Side-chain changes in a nanobody against a bacterial GIY-YIG nuclease family protein

The target is a bacterial GIY-YIG nuclease family protein, or possibly one domain of it: MTEHNKTTAWWVYLLRCNDNSLYAGVTTDIQRRVTEHNNSKLGAKYTRARRPVSLAYLEAADNKSSACKREYQIRHLTKAKKEQLVSRYQAA

The starting binder is a nanobody of 125 residues: QVQLQESGGGLVQAGGSLRLSCTTSGFTSDIVRISWFRQAPGEEREFVGAILWLLPRTYYADSVKGRFTISRDNAKNTFYLQMNSLKTEDTAVYYCAASSNPRFAPIPVSKYAYWGQGTQVTVSS

Co-folded model of the target and the binder:
Amino acid sequence: MTEHNKTTAWWVYLLRCNDNSLYAGVTTDIQRRVTEHNNSKLGAKYTRARRPVSLAYLEAADNKSSACKREYQIRHLTKAKKEQLVSRYQAA
Amino acid sequence: QVQLQESGGGLVQAGGSLRLSCTTSGFTSDIVRISWFRQAPGEEREFVGAILWLLPRTYYADSVKGRFTISRDNAKNTFYLQMNSLKTEDTAVYYCAASSNPRFAPIPVSKYAYWGQGTQVTVSS
């Protein structure tokens, strides 16, 4: 008997907003969530006011708890440190 | 079920061009990366390039940089590998593969959960 439970993916992300600010969030479906931020009332109030937004940083997390903890850590970084995360992530 | 299928392989003269397609279906929300690999007889699979389409960003192995380009169609279910200035050493079976890993660096072959069956590209001199 082979039993493999599917696990929900958890993502911690930063969005680049049209005013060059960075917005931090968590989600289980990054494609859906980026679409919501740009196109529907389900986007956050912050990002709805600053459309278009684009994905600038993406990090996998093992579960909801670690994702939320990591998002909190990122949210409390200075702007300069958030920019460092983005630039290192986007460097090939 | 997640499925990938390559097409567009064939015989082409050195210096020529060929476009490969990777048709995808059944992608789960965790899949964020498509990569192309190639394998010549008796060799290990070699990384060719990758796309993280939500950014979007692409990157390539040094051996193909400037000659090969990865893109995605508007319907979002087909990825392309445009191969220009082909050389005899580009002869290989080409595979597309999918992964949930969001890194911009090459990742091990073992980290790709889903693979196509491959398409043969043969470059004659």
């Amino acid at each position: 008997m082979t039993e493999h439970n599917k696990t929900t993916a958890w993502w911690v992300y930063l969005l680049r907003c049209n005013d060059n600010s960075l917005y931090a969030g968590v989600t289980t479906d990054i494609q859906r969530r980026v679409t919501e931020h740009n196109n529907s009332k389900l986007g956050a109030k912050y990002t709805r006011a600053r459309r278009p937004v684009s994905l600038a940083y993406l990090e996998a997390a093992d579960n909801k708890s670690s994702a939320c903890k990591r998002e909190y850590q990122i949210r409390h970084l200075t702007k300069a440190k958030k920019e460092q995360l983005v630039s290192r992530y986007q460097a090939a | 079920q997640v499925q990938l299928q390559e097409s567009g392989g064939g015989l082409v003269q050195a210096g020529g061009s060929l476009r490969l397609s990777c048709t995808t279906s059944g992608f789960t929300s965790d899949i964020v990366r498509i990569s192309w690999f190639r394998q010549a007889p008796g060799e290990e699979r070699e990384f060719v390039g990758a796309i993280l389409w939500l950014l979007p960003r692409t990157y390539y192995a040094d051996s193909v940089k400037g000659r090969f380009t990865i893109s995605r169609d508007n319907a979002k279910n087909t990825f392309y590998l445009q191969m220009n200035s082909l050389k005899t050493e580009d002869t290989a079976v080409y595979y597309c593969a999918a992964s949930s890993n969001p890194r911009f660096a090459p990742i091990p072959v073992s980290k790709y959960a889903y693979w196509g069956q491959g398409t043969q590209v043969t470059v004659s001199s």

The site combines target strand residues W11 and L55 to A60, helical residues I30, Q31, Y89 and Q90, and loop residues such as D29 and A92. Numbering runs sequentially along each chain and follows no antibody scheme. All structures and binding effects here are computed estimates that still need testing by experiment.

In the starting model, the binder's first recognition loop, CDR1, sets S29 against target D29 and V32 against target W11. In CDR2, L54 meets target Q31, L55 meets target L55 and Y89, and R57 reaches target Q90. CDR3 places P102 on target W11 and L58, and F104 on target Y89 and Q90. Each mutant is made from and compared with the current lead, the best design up to that point.

With V32Y, predicted binding weakens sharply. The binder's compact valine rests against the ring of target W11, whereas the tyrosine mutant has no reliable placement on the target. A much longer aromatic side chain probably does not fit the space beside that tryptophan.

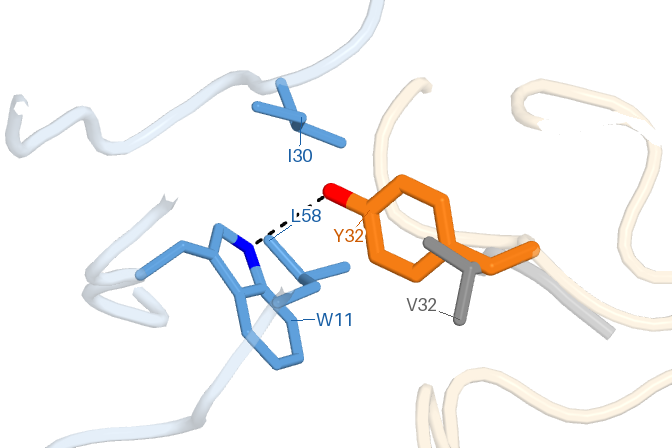
V32Y is shown near target W11, I30 and L58, with the old side chain gray, the new one orange and target residues blue. These views use one predicted model apiece and draw its polar contacts as dashes; the text goes by what most predictions agree on, which may be fewer bonds.

Our calculations indicate that L54H strongly disfavors complex formation. Binder L54 lies against target Q31, and the histidine's position is uncertain. Although glutamine ends in a polar amide, its stem offers nonpolar surface, which may suit leucine better than a polar ring.

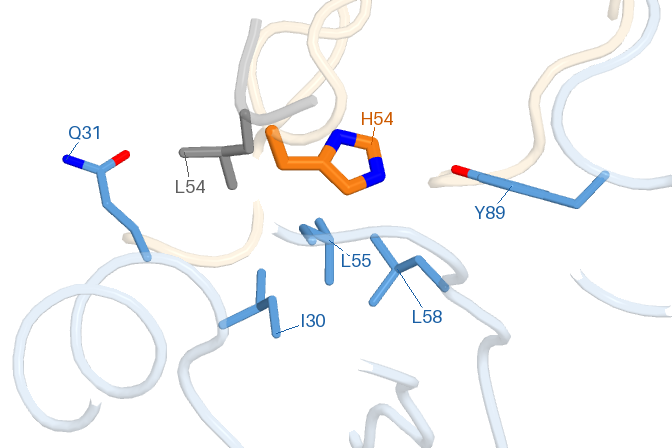
L54H is overlaid on the current lead's pose, near target I30, Q31, L55, L58 and Y89.

If the binder undergoes L54I/R57W, its complex is expected to form far less readily. Isoleucine moves the branch point of the side chain touching target Q31. Tryptophan replaces an arginine that lies along target Q90 and hydrogen bonds to its backbone. Either change could be costly, and there is no dependable structure to help separate them.

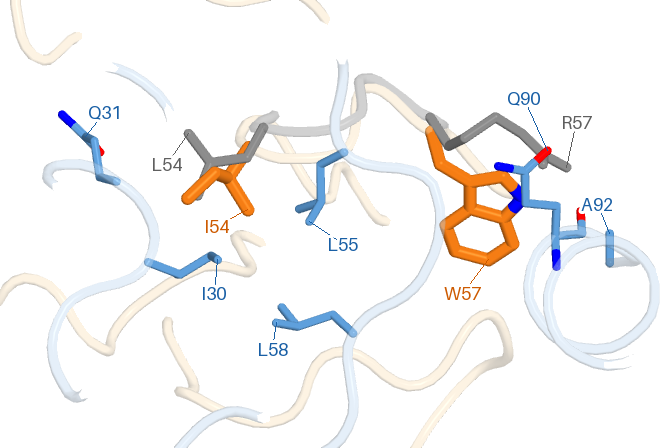
L54I/R57W is overlaid on the current lead's pose, with target residues including Q31 and Q90.

In this binder, S29Q/D30M reduces predicted binding. Binder S29 contacts target D29, while binder D30 only grazes target A9 and W11. Both replacements are longer and might crowd CDR1, but the model is too uncertain to show where they go.

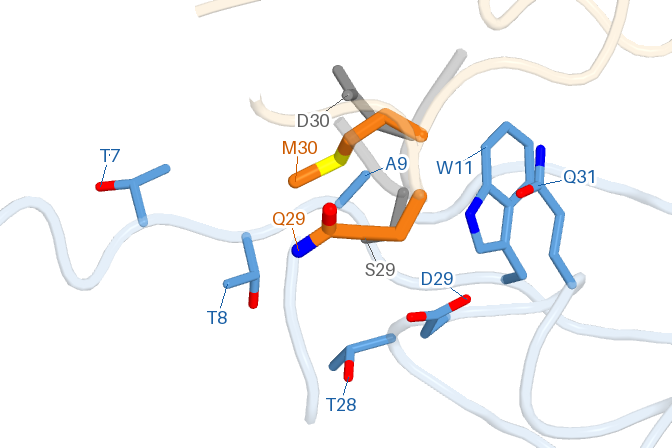
S29Q/D30M is shown with target residues including A9, W11 and D29.

With P102V/F104Y, modelled binding drops steeply. Binder P102 fits against target W11 and L58, and its backbone hydrogen bonds to target Y89. Binder F104 lies on target Y89 and Q90. Valine releases proline's backbone constraint and tyrosine adds a hydroxyl, but this pair, which yields no trustworthy pose, cannot tell us which matters. The starting design remains the current lead.

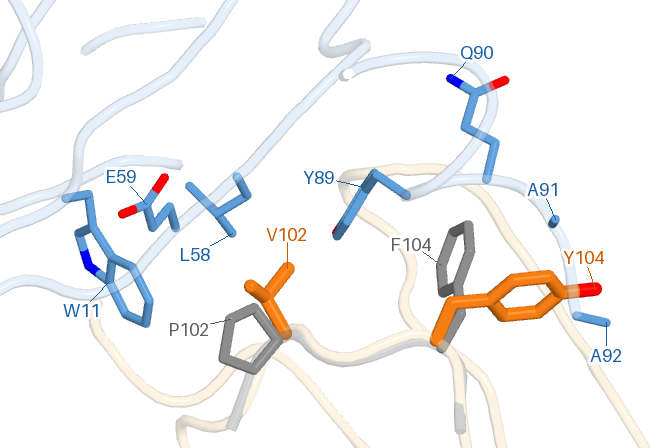
P102V/F104Y is overlaid on the current lead's pose, with target residues including W11, L58, Y89 and Q90.

The calculations indicate that V109E favors complex formation, and this mutant becomes the current lead. Neither valine nor glutamate at this CDR3 position keeps a steady contact with the target, yet the binder shifts. Binder R72 gains a hydrogen bond to target Q31 and binder A105 meets target A92, while binder R57 loses both its packing and its hydrogen bond with target Q90. The benefit appears indirect, and the contacts do not reveal how glutamate produces it.

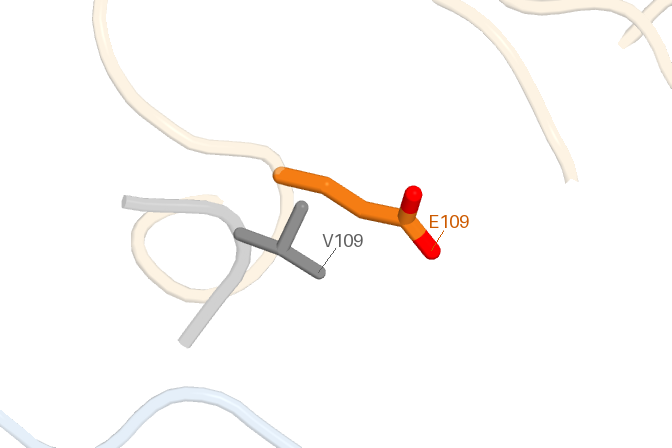
V109E is shown with no target residue close enough to draw.

If the binder now undergoes F104Y, its complex is predicted to form more readily, so the mutation joins V109E in the current lead. Tyrosine keeps the ring's contacts with target Y89 and Q90, although binder R72 loses its hydrogen bond to target Q31. The hydroxyl may suit this partly polar surface, but no new hydrogen bond accounts for the gain. This casts suspicion on P102V in the earlier pair, with the caveat that the pair lacked V109E.

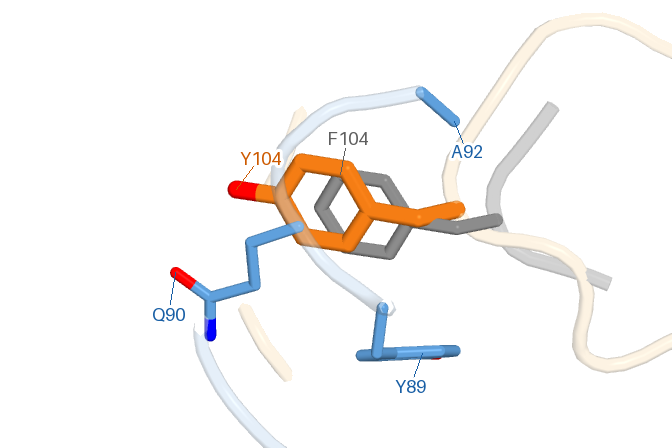
F104Y is shown beside target Y89, Q90 and A92.

In this binder, P102M greatly reduces computed binding. The proline now touches target W11, L58 and E59 and retains its backbone hydrogen bond to target Y89. The methionine mutant cannot be placed with confidence. Valine and methionine are both nonpolar, so the position seems to need proline's shape or rigidity as well as hydrophobic surface.

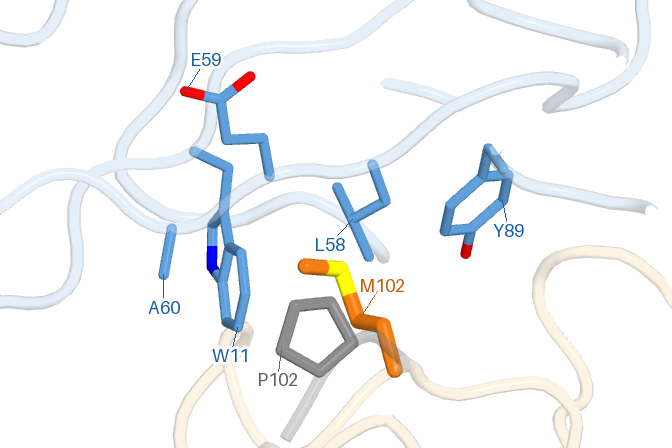
P102M is overlaid on the current lead's pose, near target W11, L58, E59, A60 and Y89.

With W53T, predicted binding falls markedly. Binder W53 leans on target Q31, and no clear arrangement emerges with threonine. The small side chain cannot supply the broad face of an indole ring, which may also support CDR2 itself.

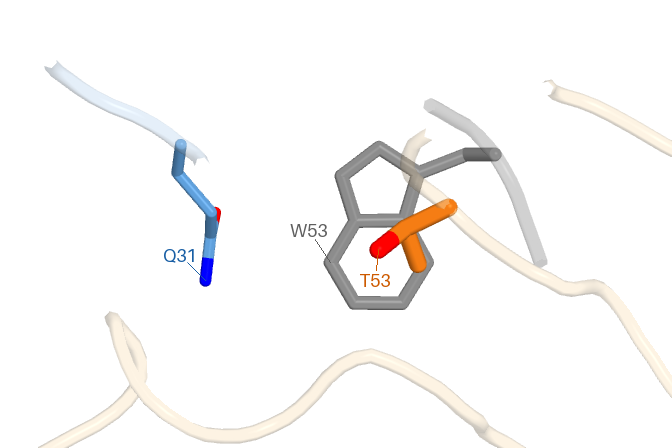
W53T is overlaid on the current lead's pose beside target Q31.

Our calculations indicate that L55H/Y104V heavily disfavors the complex. Binder L55 contacts target L55 and Y89, and binder Y104 contacts target Y89 and Q90. The mutations thus alter two partners of the same target tyrosine, making one more polar and the other smaller. Poorer packing there is plausible, though the new contacts are unresolved.

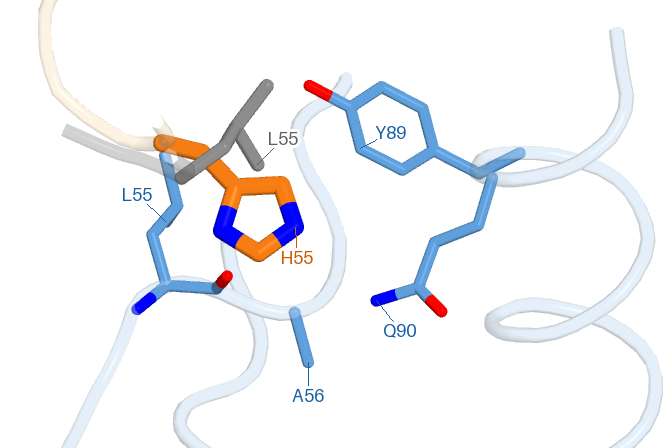
L55H, from L55H/Y104V, is shown with target L55, A56, Y89 and Q90.

If the binder undergoes T28D/I31T, the complex is expected to form much less readily. In the current lead, binder T28 and I31 both hydrogen bond to target Q31 through their backbones. Those atoms survive mutation, yet the mutant has no convincing pose. Side chains influence loop shape, so an added charge or a lost hydrophobic group could move the backbone out of position.

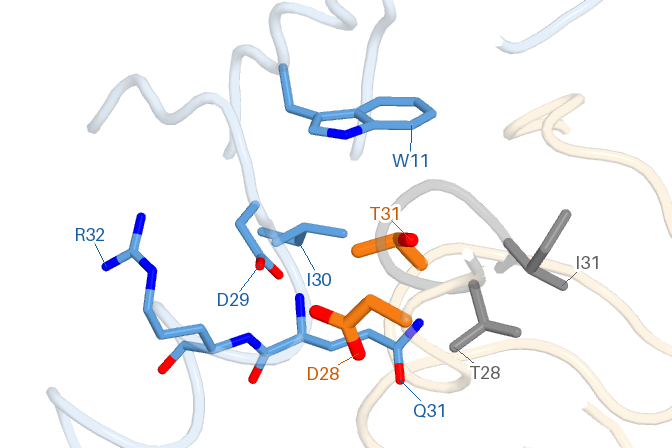
T28D/I31T is overlaid on the current lead's pose, near target W11, D29, I30, Q31 and R32.

In this binder, Y104L sharply reduces predicted binding. Leucine's contacts cannot be assigned reliably. Since phenylalanine and tyrosine both sit against target Y89 and Q90, the likely requirement is a flat aromatic ring, which a branched aliphatic side chain imitates poorly.

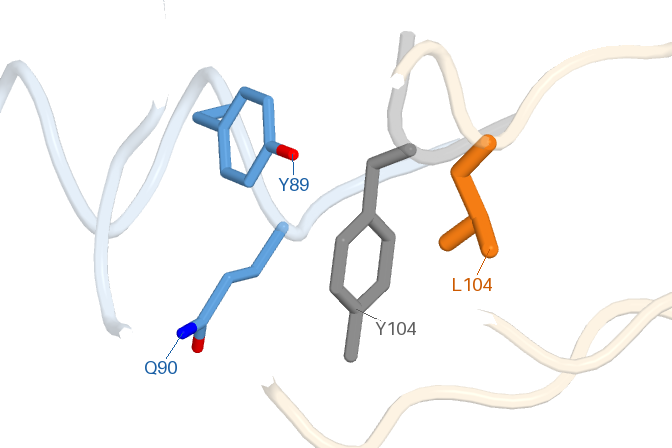
Y104L is shown beside target Y89 and Q90.

With S29T/R103Y, modelled binding weakens greatly. Binder S29 now makes a backbone hydrogen bond to target Q31, and binder R103 only brushes target Y89. Threonine's extra methyl could disturb CDR1, or exchanging a charged chain for a ring could disturb CDR3. Without a credible structure, both remain possible.

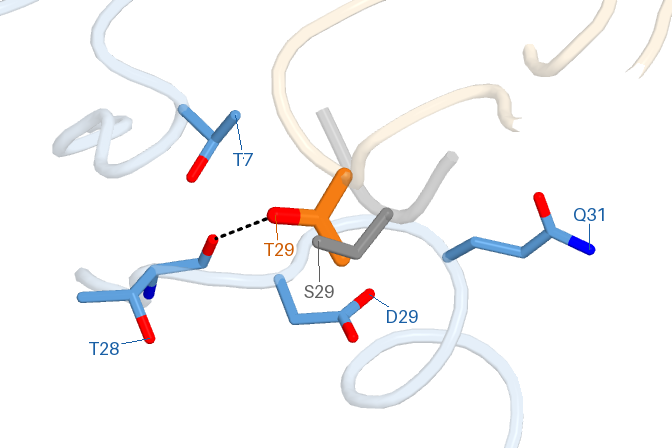
S29T, from S29T/R103Y, is shown with target T7, T28, D29 and Q31.

The calculations indicate that A105P strongly disfavors complex formation. Binder A105 touches target A92, while the proline mutant finds no well-defined fit. Proline restricts backbone angles and removes an amide hydrogen, which this part of CDR3 may not tolerate.

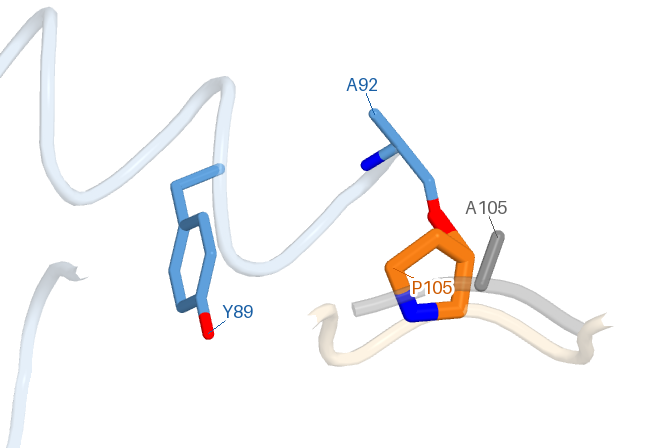
A105P is shown beside target Y89 and A92.

If the binder undergoes P56G/A105G, its complex is predicted to form far more readily, and both mutations enter the current lead. Binder position 56 has no persistent target contact before or after. Binder G105 only skims target A92, which binder R103 now packs against, and binder W53 eases away from target Q31. Glycine's backbone freedom may let the loops settle more comfortably, but neither mutation is tested alone, so neither can take the credit.

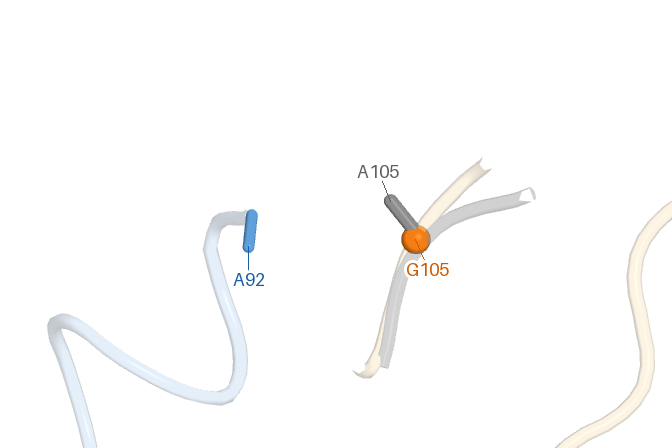
A105G, from P56G/A105G, is shown beside target A92.

In this binder, D30V/L55M lowers predicted binding. Binder D30 makes only glancing contact with target K6, A9 and W11, whereas valine settles against target T7, T8 and A9. Methionine at binder position 55 keeps target L55 and Y89 as partners and trades target A56 for L58. The contacts do not explain the loss, which is a reminder that added packing need not improve a design.

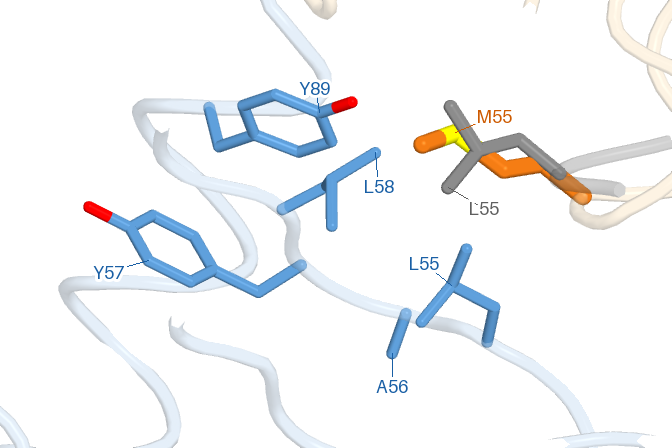
L55M, from D30V/L55M, is shown with target L55, A56, Y57, L58 and Y89.

With W53N, computed binding weakens severely. By now binder W53 hardly reaches target Q31, yet replacing it again leaves the complex poorly defined. Together with W53T, this suggests that the large ring matters for the binder's own shape, beyond any direct contact.

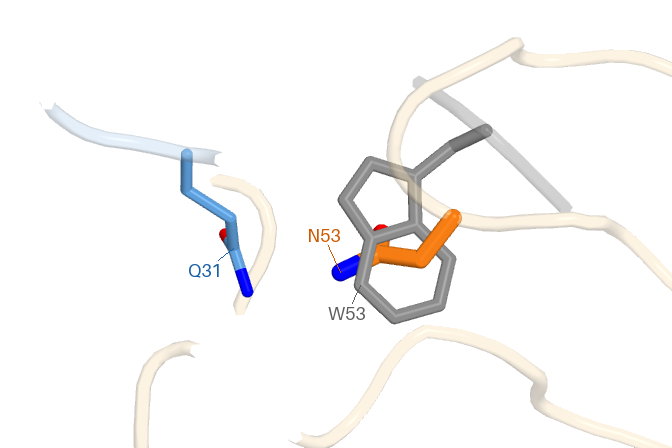
W53N is overlaid on the current lead's pose beside target Q31.

Our calculations indicate that D30L/W53P strongly disfavors the complex. Both original residues touch the target only lightly, binder D30 at target K6, A9 and W11, and binder W53 at target Q31. The mutant's contacts are uncertain. Losing the tryptophan could be enough, given the single mutants at that position, so the effect of D30L remains unknown.

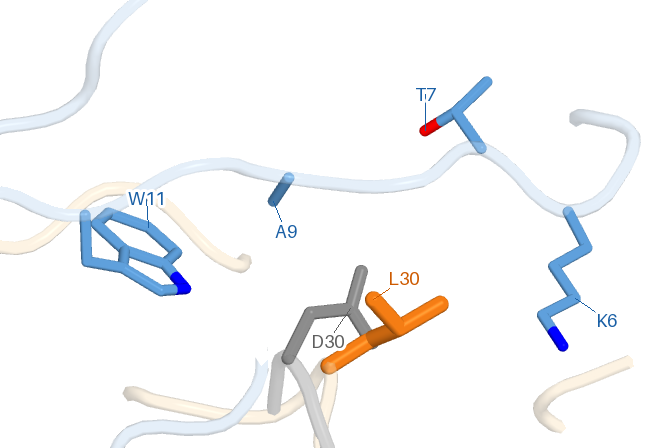
D30L, from D30L/W53P, is shown with target K6, T7, A9 and W11.

The best design of the series carries P56G/F104Y/A105G/V109E. It has a confidently modelled interface and is predicted to bind far better than the start. Its sequence is: QVQLQESGGGLVQAGGSLRLSCTTSGFTSDIVRISWFRQAPGEEREFVGAILWLLGRTYYADSVKGRFTISRDNAKNTFYLQMNSLKTEDTAVYYCAASSNPRYGPIPESKYAYWGQGTQVTVSS

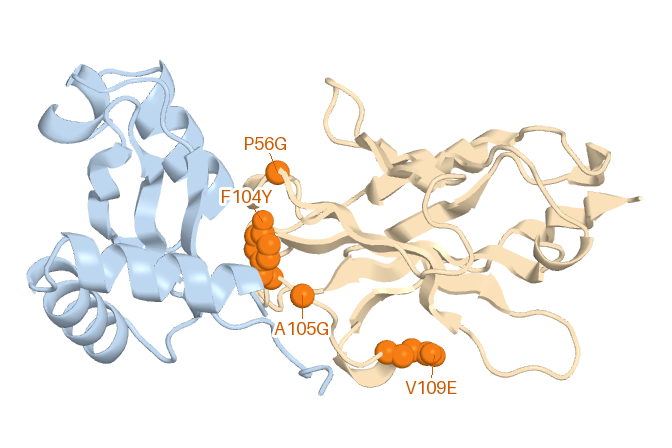
The final complex is shown with the target pale blue, the binder pale orange and the side chains that differ from the start as orange spheres.

The predictions favor a binder that covers the target's nonpolar and aromatic surface with closely fitting side chains. That means a compact V32 on target W11, leucine at 54 against target I30 and Q31, and leucine at 55 against target L55, A56 and Y89. In CDR3 they favor P102, which packs on target W11 and L58 and hydrogen bonds through its backbone to target Y89, and an aromatic ring at 104, preferably tyrosine, on target Y89 and Q90. Binder S29 on target D29, the backbone of binder I31 at target Q31, and binder R103 on target A92 complete the interface, although the evidence for these, as for binder L55, comes only from paired mutations.

Around those contacts, the predictions favor keeping binder W53, with glutamate at 109 and glycines at 56 and 105 taken together. They argue against a bulky ring at binder position 32, histidine at 54, a small side chain at 53, replacement of P102, an aliphatic residue at 104, and proline at 105.